# A nanobody on the edge of an OmpA-like domain

The starting design is a nanobody (VHH) that lays its CDR3 alongside a strand of an OmpA-like domain-containing protein from Burkholderiales. The structures are model-generated, and every effect on binding is predicted from them, not measured.

Target sequence: MIVVEGHADRLGSTAYNQTLSLQRADAVKAYLVTSGGFDPAKVTTAGKGETAPTTKPEDCQASLHQAALRLCLQPDRRVDVEVNGTR

Starting nanobody, numbered sequentially: QVQLQESGGGSVQAGGSLRLSCVASGSFSSINSIDWYRQAPGKQRELVAGITSGGRTNYGDFVKGRFTISRDNAKNTVYLQMDSLKPEDTAVYYCAAYLRRSGYSLTVYWGHGTQVTVSS

Modelled complex:
Amino acid sequence: MIVVEGHADRLGSTAYNQTLSLQRADAVKAYLVTSGGFDPAKVTTAGKGETAPTTKPEDCQASLHQAALRLCLQPDRRVDVEVNGTR
Amino acid sequence: QVQLQESGGGSVQAGGSLRLSCVASGSFSSINSIDWYRQAPGKQRELVAGITSGGRTNYGDFVKGRFTISRDNAKNTVYLQMDSLKPEDTAVYYCAAYLRRSGYSLTVYWGHGTQVTVSS
């Protein structure tokens, strides 16, 4: 069982980020199935929106210039894949 | 940590060309592959092309030899040369970096995207 979780940074609305995170997860699933040969029935996608960040608020403060803030939040624009299916 | 920045998008007439760039900084040598994806309004995000750290390339079926992916390790940059552009290539193009992590996990980092618009 493979679990594919999509994530977004906190910029943008909650509804937008939910959709975006699922779209990211679905794109990675398609890659795993097509290029990786995984059974699509064994791959589960989920969109987590901005609710599970890896960056800390104190490191990426809103007072940063917009371009610097976007660069700081890069680690939250991600998809996490767990291949062993322990979930 | 991987940082991704796309550039090179814009507007062009059908039959024209654009060159997209994805600059990856931080742990560039730990990246398993850097891929380009695209997403048009109302459509699923789809693979355009990918290139591994060893230089192996792959392309989406719709590319049909029109696009070429390459990498410049000295500049930590992956390029997508897009030739013979068609209106149906209009989309936001995203850079994605695939990193293998310990414990059988994989993380994919996504760029913010660059708009490509092809007029008929």

Binder Y104, L106, V108 and W110 make backbone-to-backbone hydrogen bonds with target V83, V81, V79 and R77, respectively, much like an added β-strand. Against a neighbouring helix, binder Y98 rests on target Y31, and binder Y37 on target A27. The nanobody's N-terminus lies by target L71, Q74 and P75.

Each mutant is made from the running best and compared with it, beginning with this design.

## CDR3 along the strand and helix

The first mutant carries Y98D in CDR3, and predicted affinity falls sharply. The tyrosine lies against target Y31, whereas with aspartate the model cannot place the binder reliably. A short, charged side chain is probably a poor substitute for a broad aromatic surface.

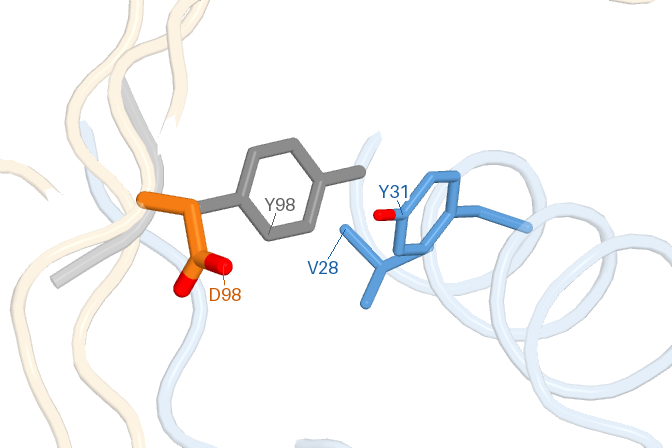
Y98D overlaid on the earlier pose, with the old side chain gray, the new one orange, and target V28 and Y31 blue. In every panel, a dashed line is a polar contact in that particular model; the text goes by what most predictions agree on, which may be fewer bonds.

S105Y makes the nanobody much less likely to bind, by the model. The serine only grazes target V81 and E82, and the mutant has no dependable pose. With so little contact to lose, the trouble may lie in accommodating the ring, though the contacts do not establish that.

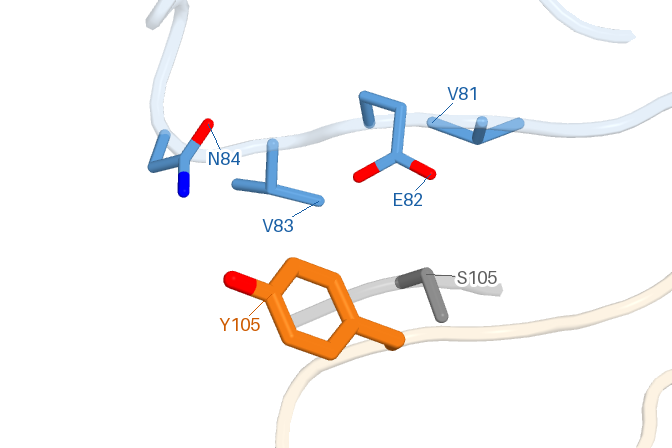
S105Y on the earlier pose, beside target V81, E82, V83 and N84.

With L106K, T107W and Y109D together, predicted affinity decreases greatly. In the running best, L106 sits on target V81, T107 touches target R78 and hydrogen-bonds to D80, and Y109 covers target P75 and R78. No convincing complex emerges once all three are replaced, and their effects cannot be separated.

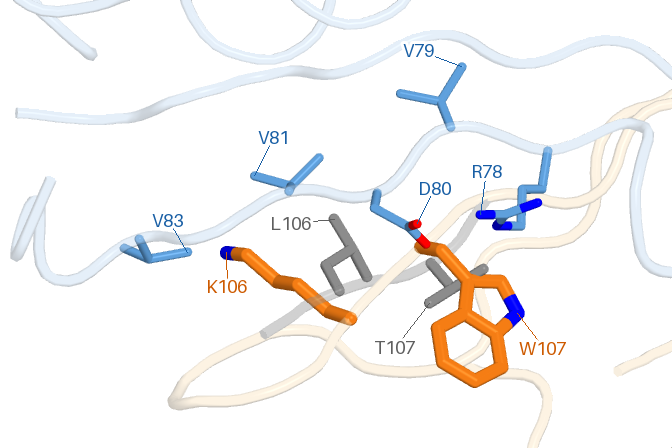
L106K and T107W on the earlier pose, along target R78 to V81 and V83.

For L106Y alone, predicted affinity falls steeply. Leucine pairs its backbone with target V81 and also nestles against it, while the mutant cannot be positioned with confidence. Tyrosine offers the same backbone groups, which suggests that the size and shape of the side chain matter here.

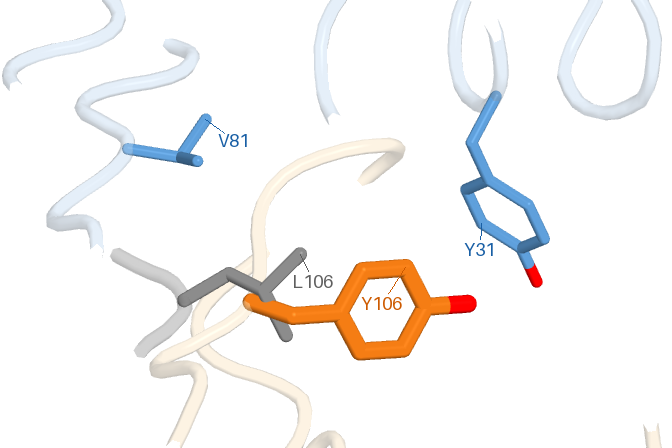
L106Y on the earlier pose, near target Y31 and V81.

Combining S105Y, T107I and Y109N gives a mutant far less likely to bind, by the model. Its placement is uncertain. Isoleucine lacks the hydroxyl that T107 can offer target D80, and asparagine has much less surface than Y109 to lay on target P75 and R78. However, S105Y is already harmful alone, so neither loss is shown to be responsible.

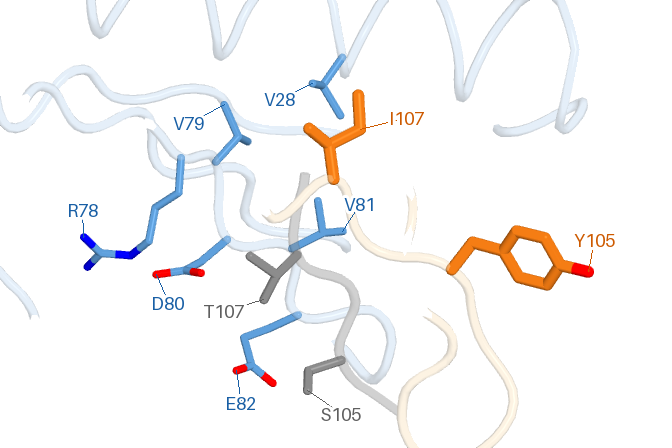
T107I and S105Y on the earlier pose, with target V28 and R78 to E82.

Next come Y104S, L106E and T107I, and predicted affinity decreases by a wide margin. The original residues line the target strand from R78 to V83, but the mutant finds no reliable position. Putting a carboxylate against target V81 and removing the hydroxyl near D80 are both plausible costs. The starting design remains the running best.

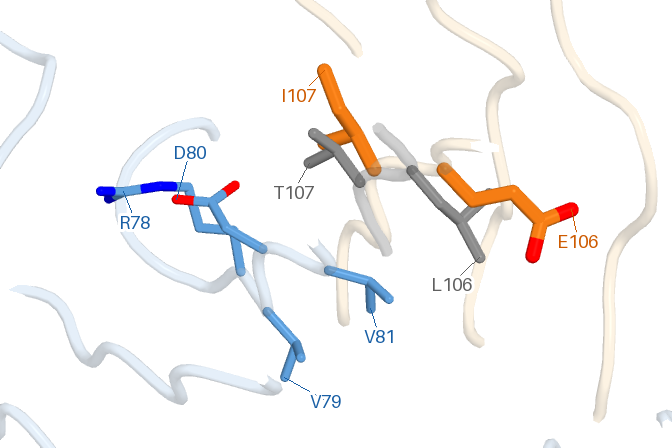
L106E and T107I on the earlier pose, facing target R78 to V81.

## Side chains facing target E82 and V28

With S105R, predicted affinity rises. Where serine only brushes target V81 and E82, arginine lies against E82 and forms a salt bridge with it. Its reach and positive charge probably suit this acidic neighbour in a way that serine and tyrosine do not. S105R is carried forward in the new running best.

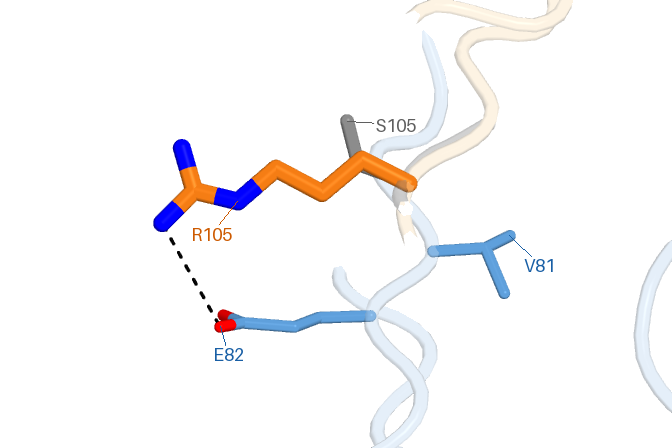
S105R beside target V81 and E82.

V108K leaves the nanobody much less likely to bind, by the model. Valine tucks against target V28 while its backbone pairs with target V79, and the lysine mutant yields no trustworthy pose. The likely problem is a charge placed in a nonpolar spot between helix and strand, where it would have to shed water.

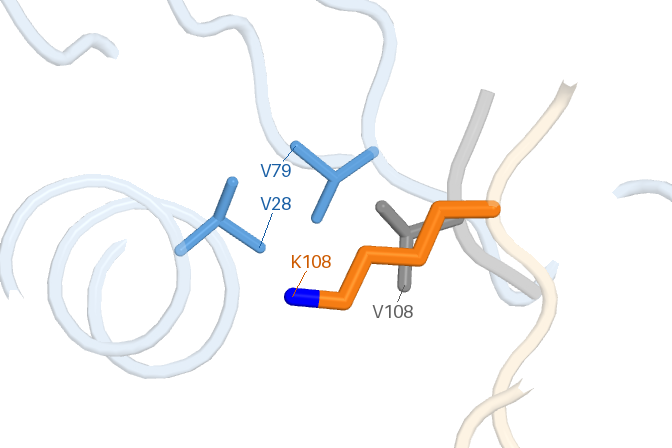
V108K on the earlier pose, with target V28 and V79.

## CDR1 and the V83 end of the target strand

S33E in CDR1 arrives with G103P and Y104N in CDR3, and predicted affinity increases. S33 has no steady partner, but E33 hydrogen-bonds to target Y31. N104 keeps the backbone bond to target V83 and now also packs against it. Position 103 makes no lasting contact either way, although proline may stiffen the loop. Elsewhere, binder Q3 loses its packing on target L71.

No single mutation can take the credit, and all three join S105R in the running best.

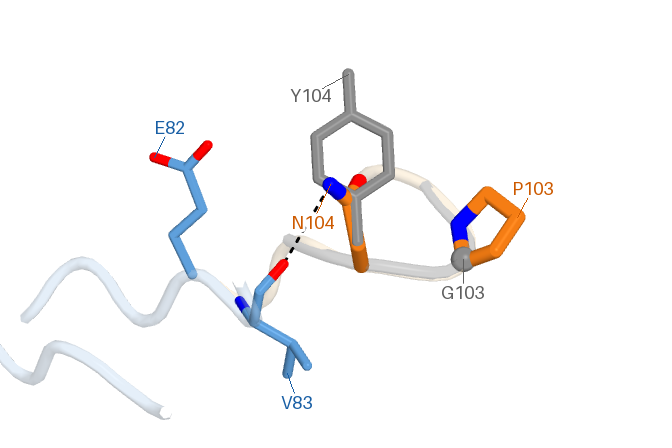
Y104N and G103P near target E82 and V83.

The reversion R105S follows, and predicted affinity falls a long way. In the current running best, arginine only skims target V81 and E82, so a lost salt bridge is not an adequate explanation. Serine makes no steady contact and the pose shifts: binder Q3 loses a hydrogen bond to the backbone of target L71, and binder R45 leaves target A27. The model clearly prefers arginine, but its direct contacts do not explain how strongly.

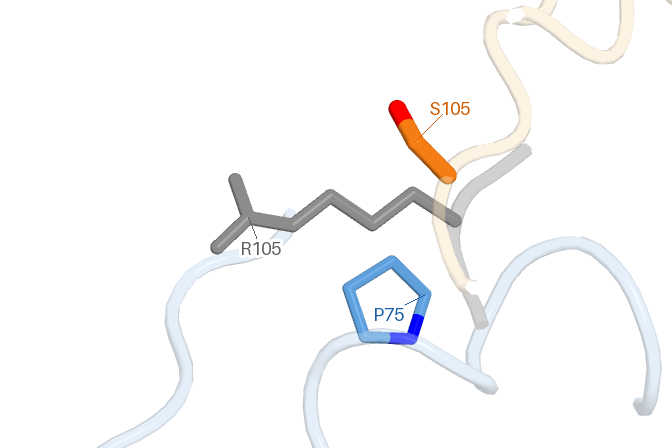
R105S with target P75, the old binder laid onto the new pose.

A mutant with E33L, N58Q in CDR2, and N104T is far less likely to bind, by the model. It has no well-defined pose. Leucine cannot reproduce the hydrogen bond from E33 to target Y31, and branched threonine may sit differently from asparagine on target V83. N58 has no regular target contact, but any of the three could contribute.

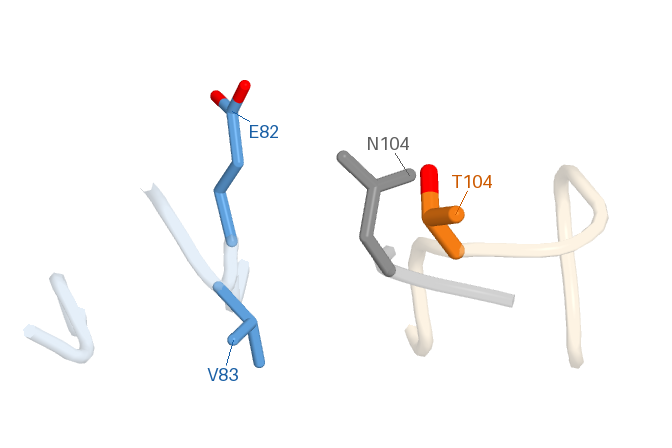
N104T on the earlier pose, next to target E82 and V83.

## CDR3 between target Y31 and P75

Y98K, N104R and T107L together make predicted affinity decrease sharply. The binder docks differently, giving up these positions' contacts with target Y31, V83, R78 and D80. K98 now forms salt bridges with target E5 and E82, close to the like charge of target K48. L107 touches target G85, and R104 has no stable partner. New salt bridges are evidently no guarantee of a better interface.

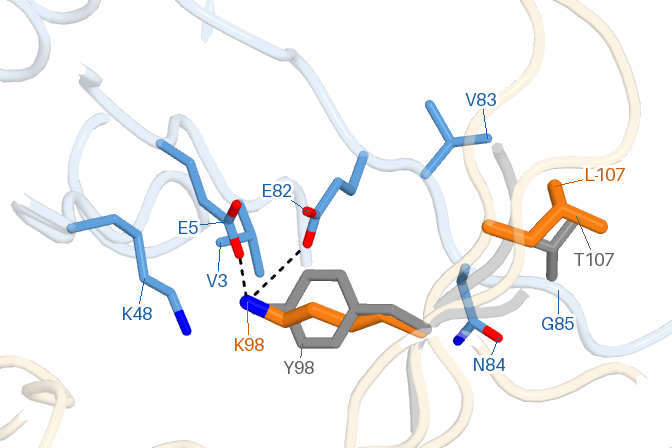
Y98K and T107L near target E5, K48, E82 and G85, the old binder laid onto the new pose.

When Y98Q, L106S and T107D are combined, predicted affinity falls heavily. The model settles on no clear complex. The mutations remove the ring on target Y31 and the leucine on target V81, and put a negative charge where threonine hydrogen-bonds to acidic target D80. Each is a reasonable suspect, and none is isolated here.

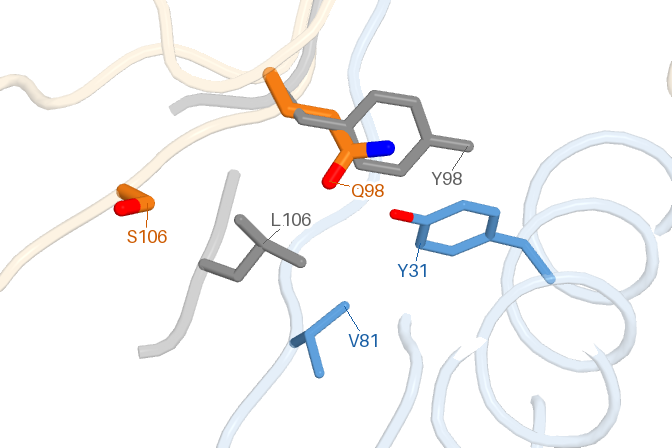
L106S and Y98Q on the earlier pose, with target Y31 and V81.

V108I leaves predicted affinity about the same. Isoleucine retains the contact with target V28 and the backbone bond to V79, and adds packing on V79. Taken with the lysine result, this suggests that the site needs a nonpolar residue and tolerates an extra carbon without rewarding it. The running best keeps valine.

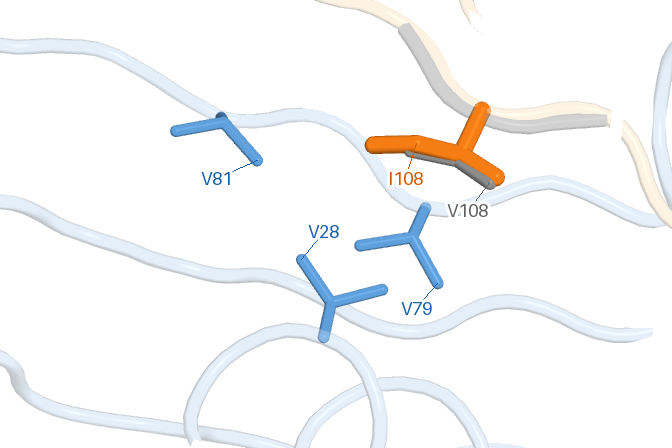
V108I among target V28, V79 and V81.

With N104V, T107S and Y109K, the nanobody is much less likely to bind, by the model. The original residues touch target V83, D80, R78 and P75, and no reliable pose shows what replaces those contacts. Serine keeps a hydroxyl, while lysine gives up the ring at 109. That loss may matter, but it is confounded with the other two mutations.

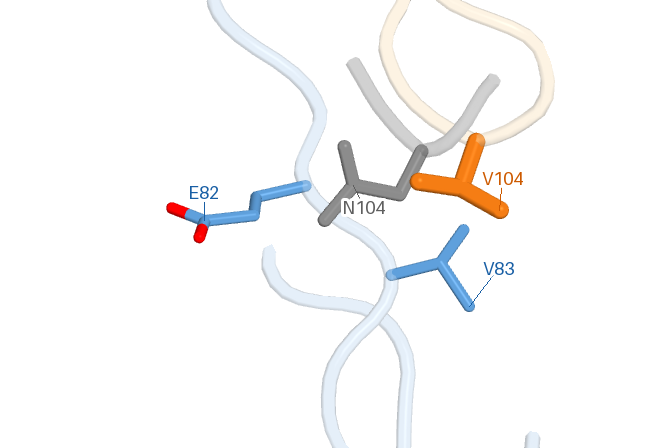
N104V on the earlier pose, beside target E82 and V83.

For Y109R by itself, predicted affinity decreases greatly. Tyrosine lies on target P75 and R78, whereas arginine ends up just brushing target D59 in a different pose. Aromatic rings pack well on proline and arginine, so losing the ring is a plausible cause. It also fits the earlier combinations with acidic, neutral and basic replacements better than charge repulsion alone.

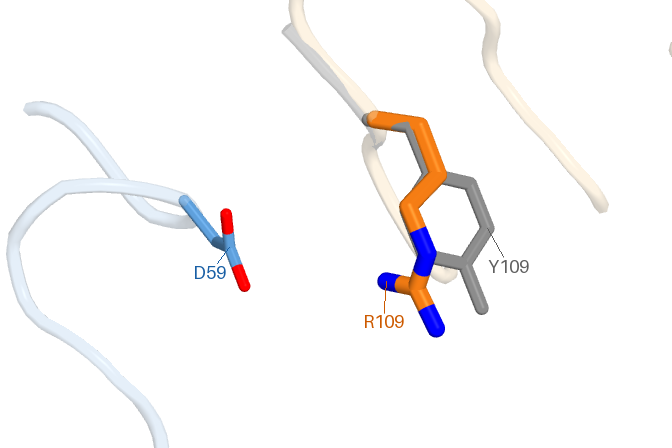
Y109R with target D59, the old binder laid onto the new pose.

Y98F, R105F and Y109V are made together, and predicted affinity falls steeply. Position 98 trades target Y31 for L64 and A68. Position 105 moves from the fringe of target V81 and E82 onto P75, and V109 holds none of the tyrosine's contacts. With so much changing, this mutant cannot tell us whether Y98 needs its hydroxyl.

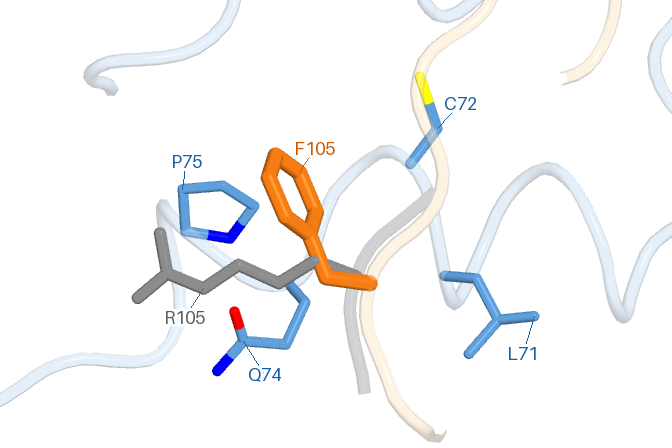
R105F near target L71, C72, Q74 and P75, the old binder laid onto the new pose.

## The whole interface

The overall best carries S33E, G103P, Y104N and S105R. Its predicted affinity is far higher than that of the starting design, and the model has moderate confidence in its interface.

Final nanobody: QVQLQESGGGSVQAGGSLRLSCVASGSFSSINEIDWYRQAPGKQRELVAGITSGGRTNYGDFVKGRFTISRDNAKNTVYLQMDSLKPEDTAVYYCAAYLRRSPNRLTVYWGHGTQVTVSS

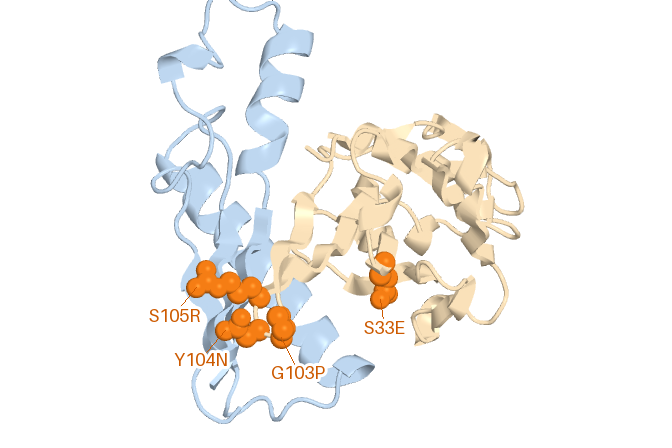
The final complex, with the target pale blue, the binder pale orange, and side chains that differ from the start as orange spheres.

The predictions favor a binder that pairs its backbone with target R77 to V83 through positions 104, 106, 108 and 110. Framework residues support that pairing, with W110 against target R24, A27 and R78, and the N-terminus along target L71, Q74 and P75.

Single mutations give the clearest side-chain preferences: tyrosine at 98 for target Y31, arginine at 105 near target E82, leucine at 106 for target V81, valine or isoleucine at 108 for target V28, and tyrosine at 109 for target P75 and R78. E33, P103 and N104 are favored as a set. T107 and its hydrogen bond to target D80 look worth keeping, although that position is never changed alone.

The predictions argue against aspartate at 98, tyrosine at 105 or 106, a return to serine at 105, a charge in the nonpolar site at 108, and loss of the ring at 109. They also disfavor new contacts that come at the expense of the strand pairing.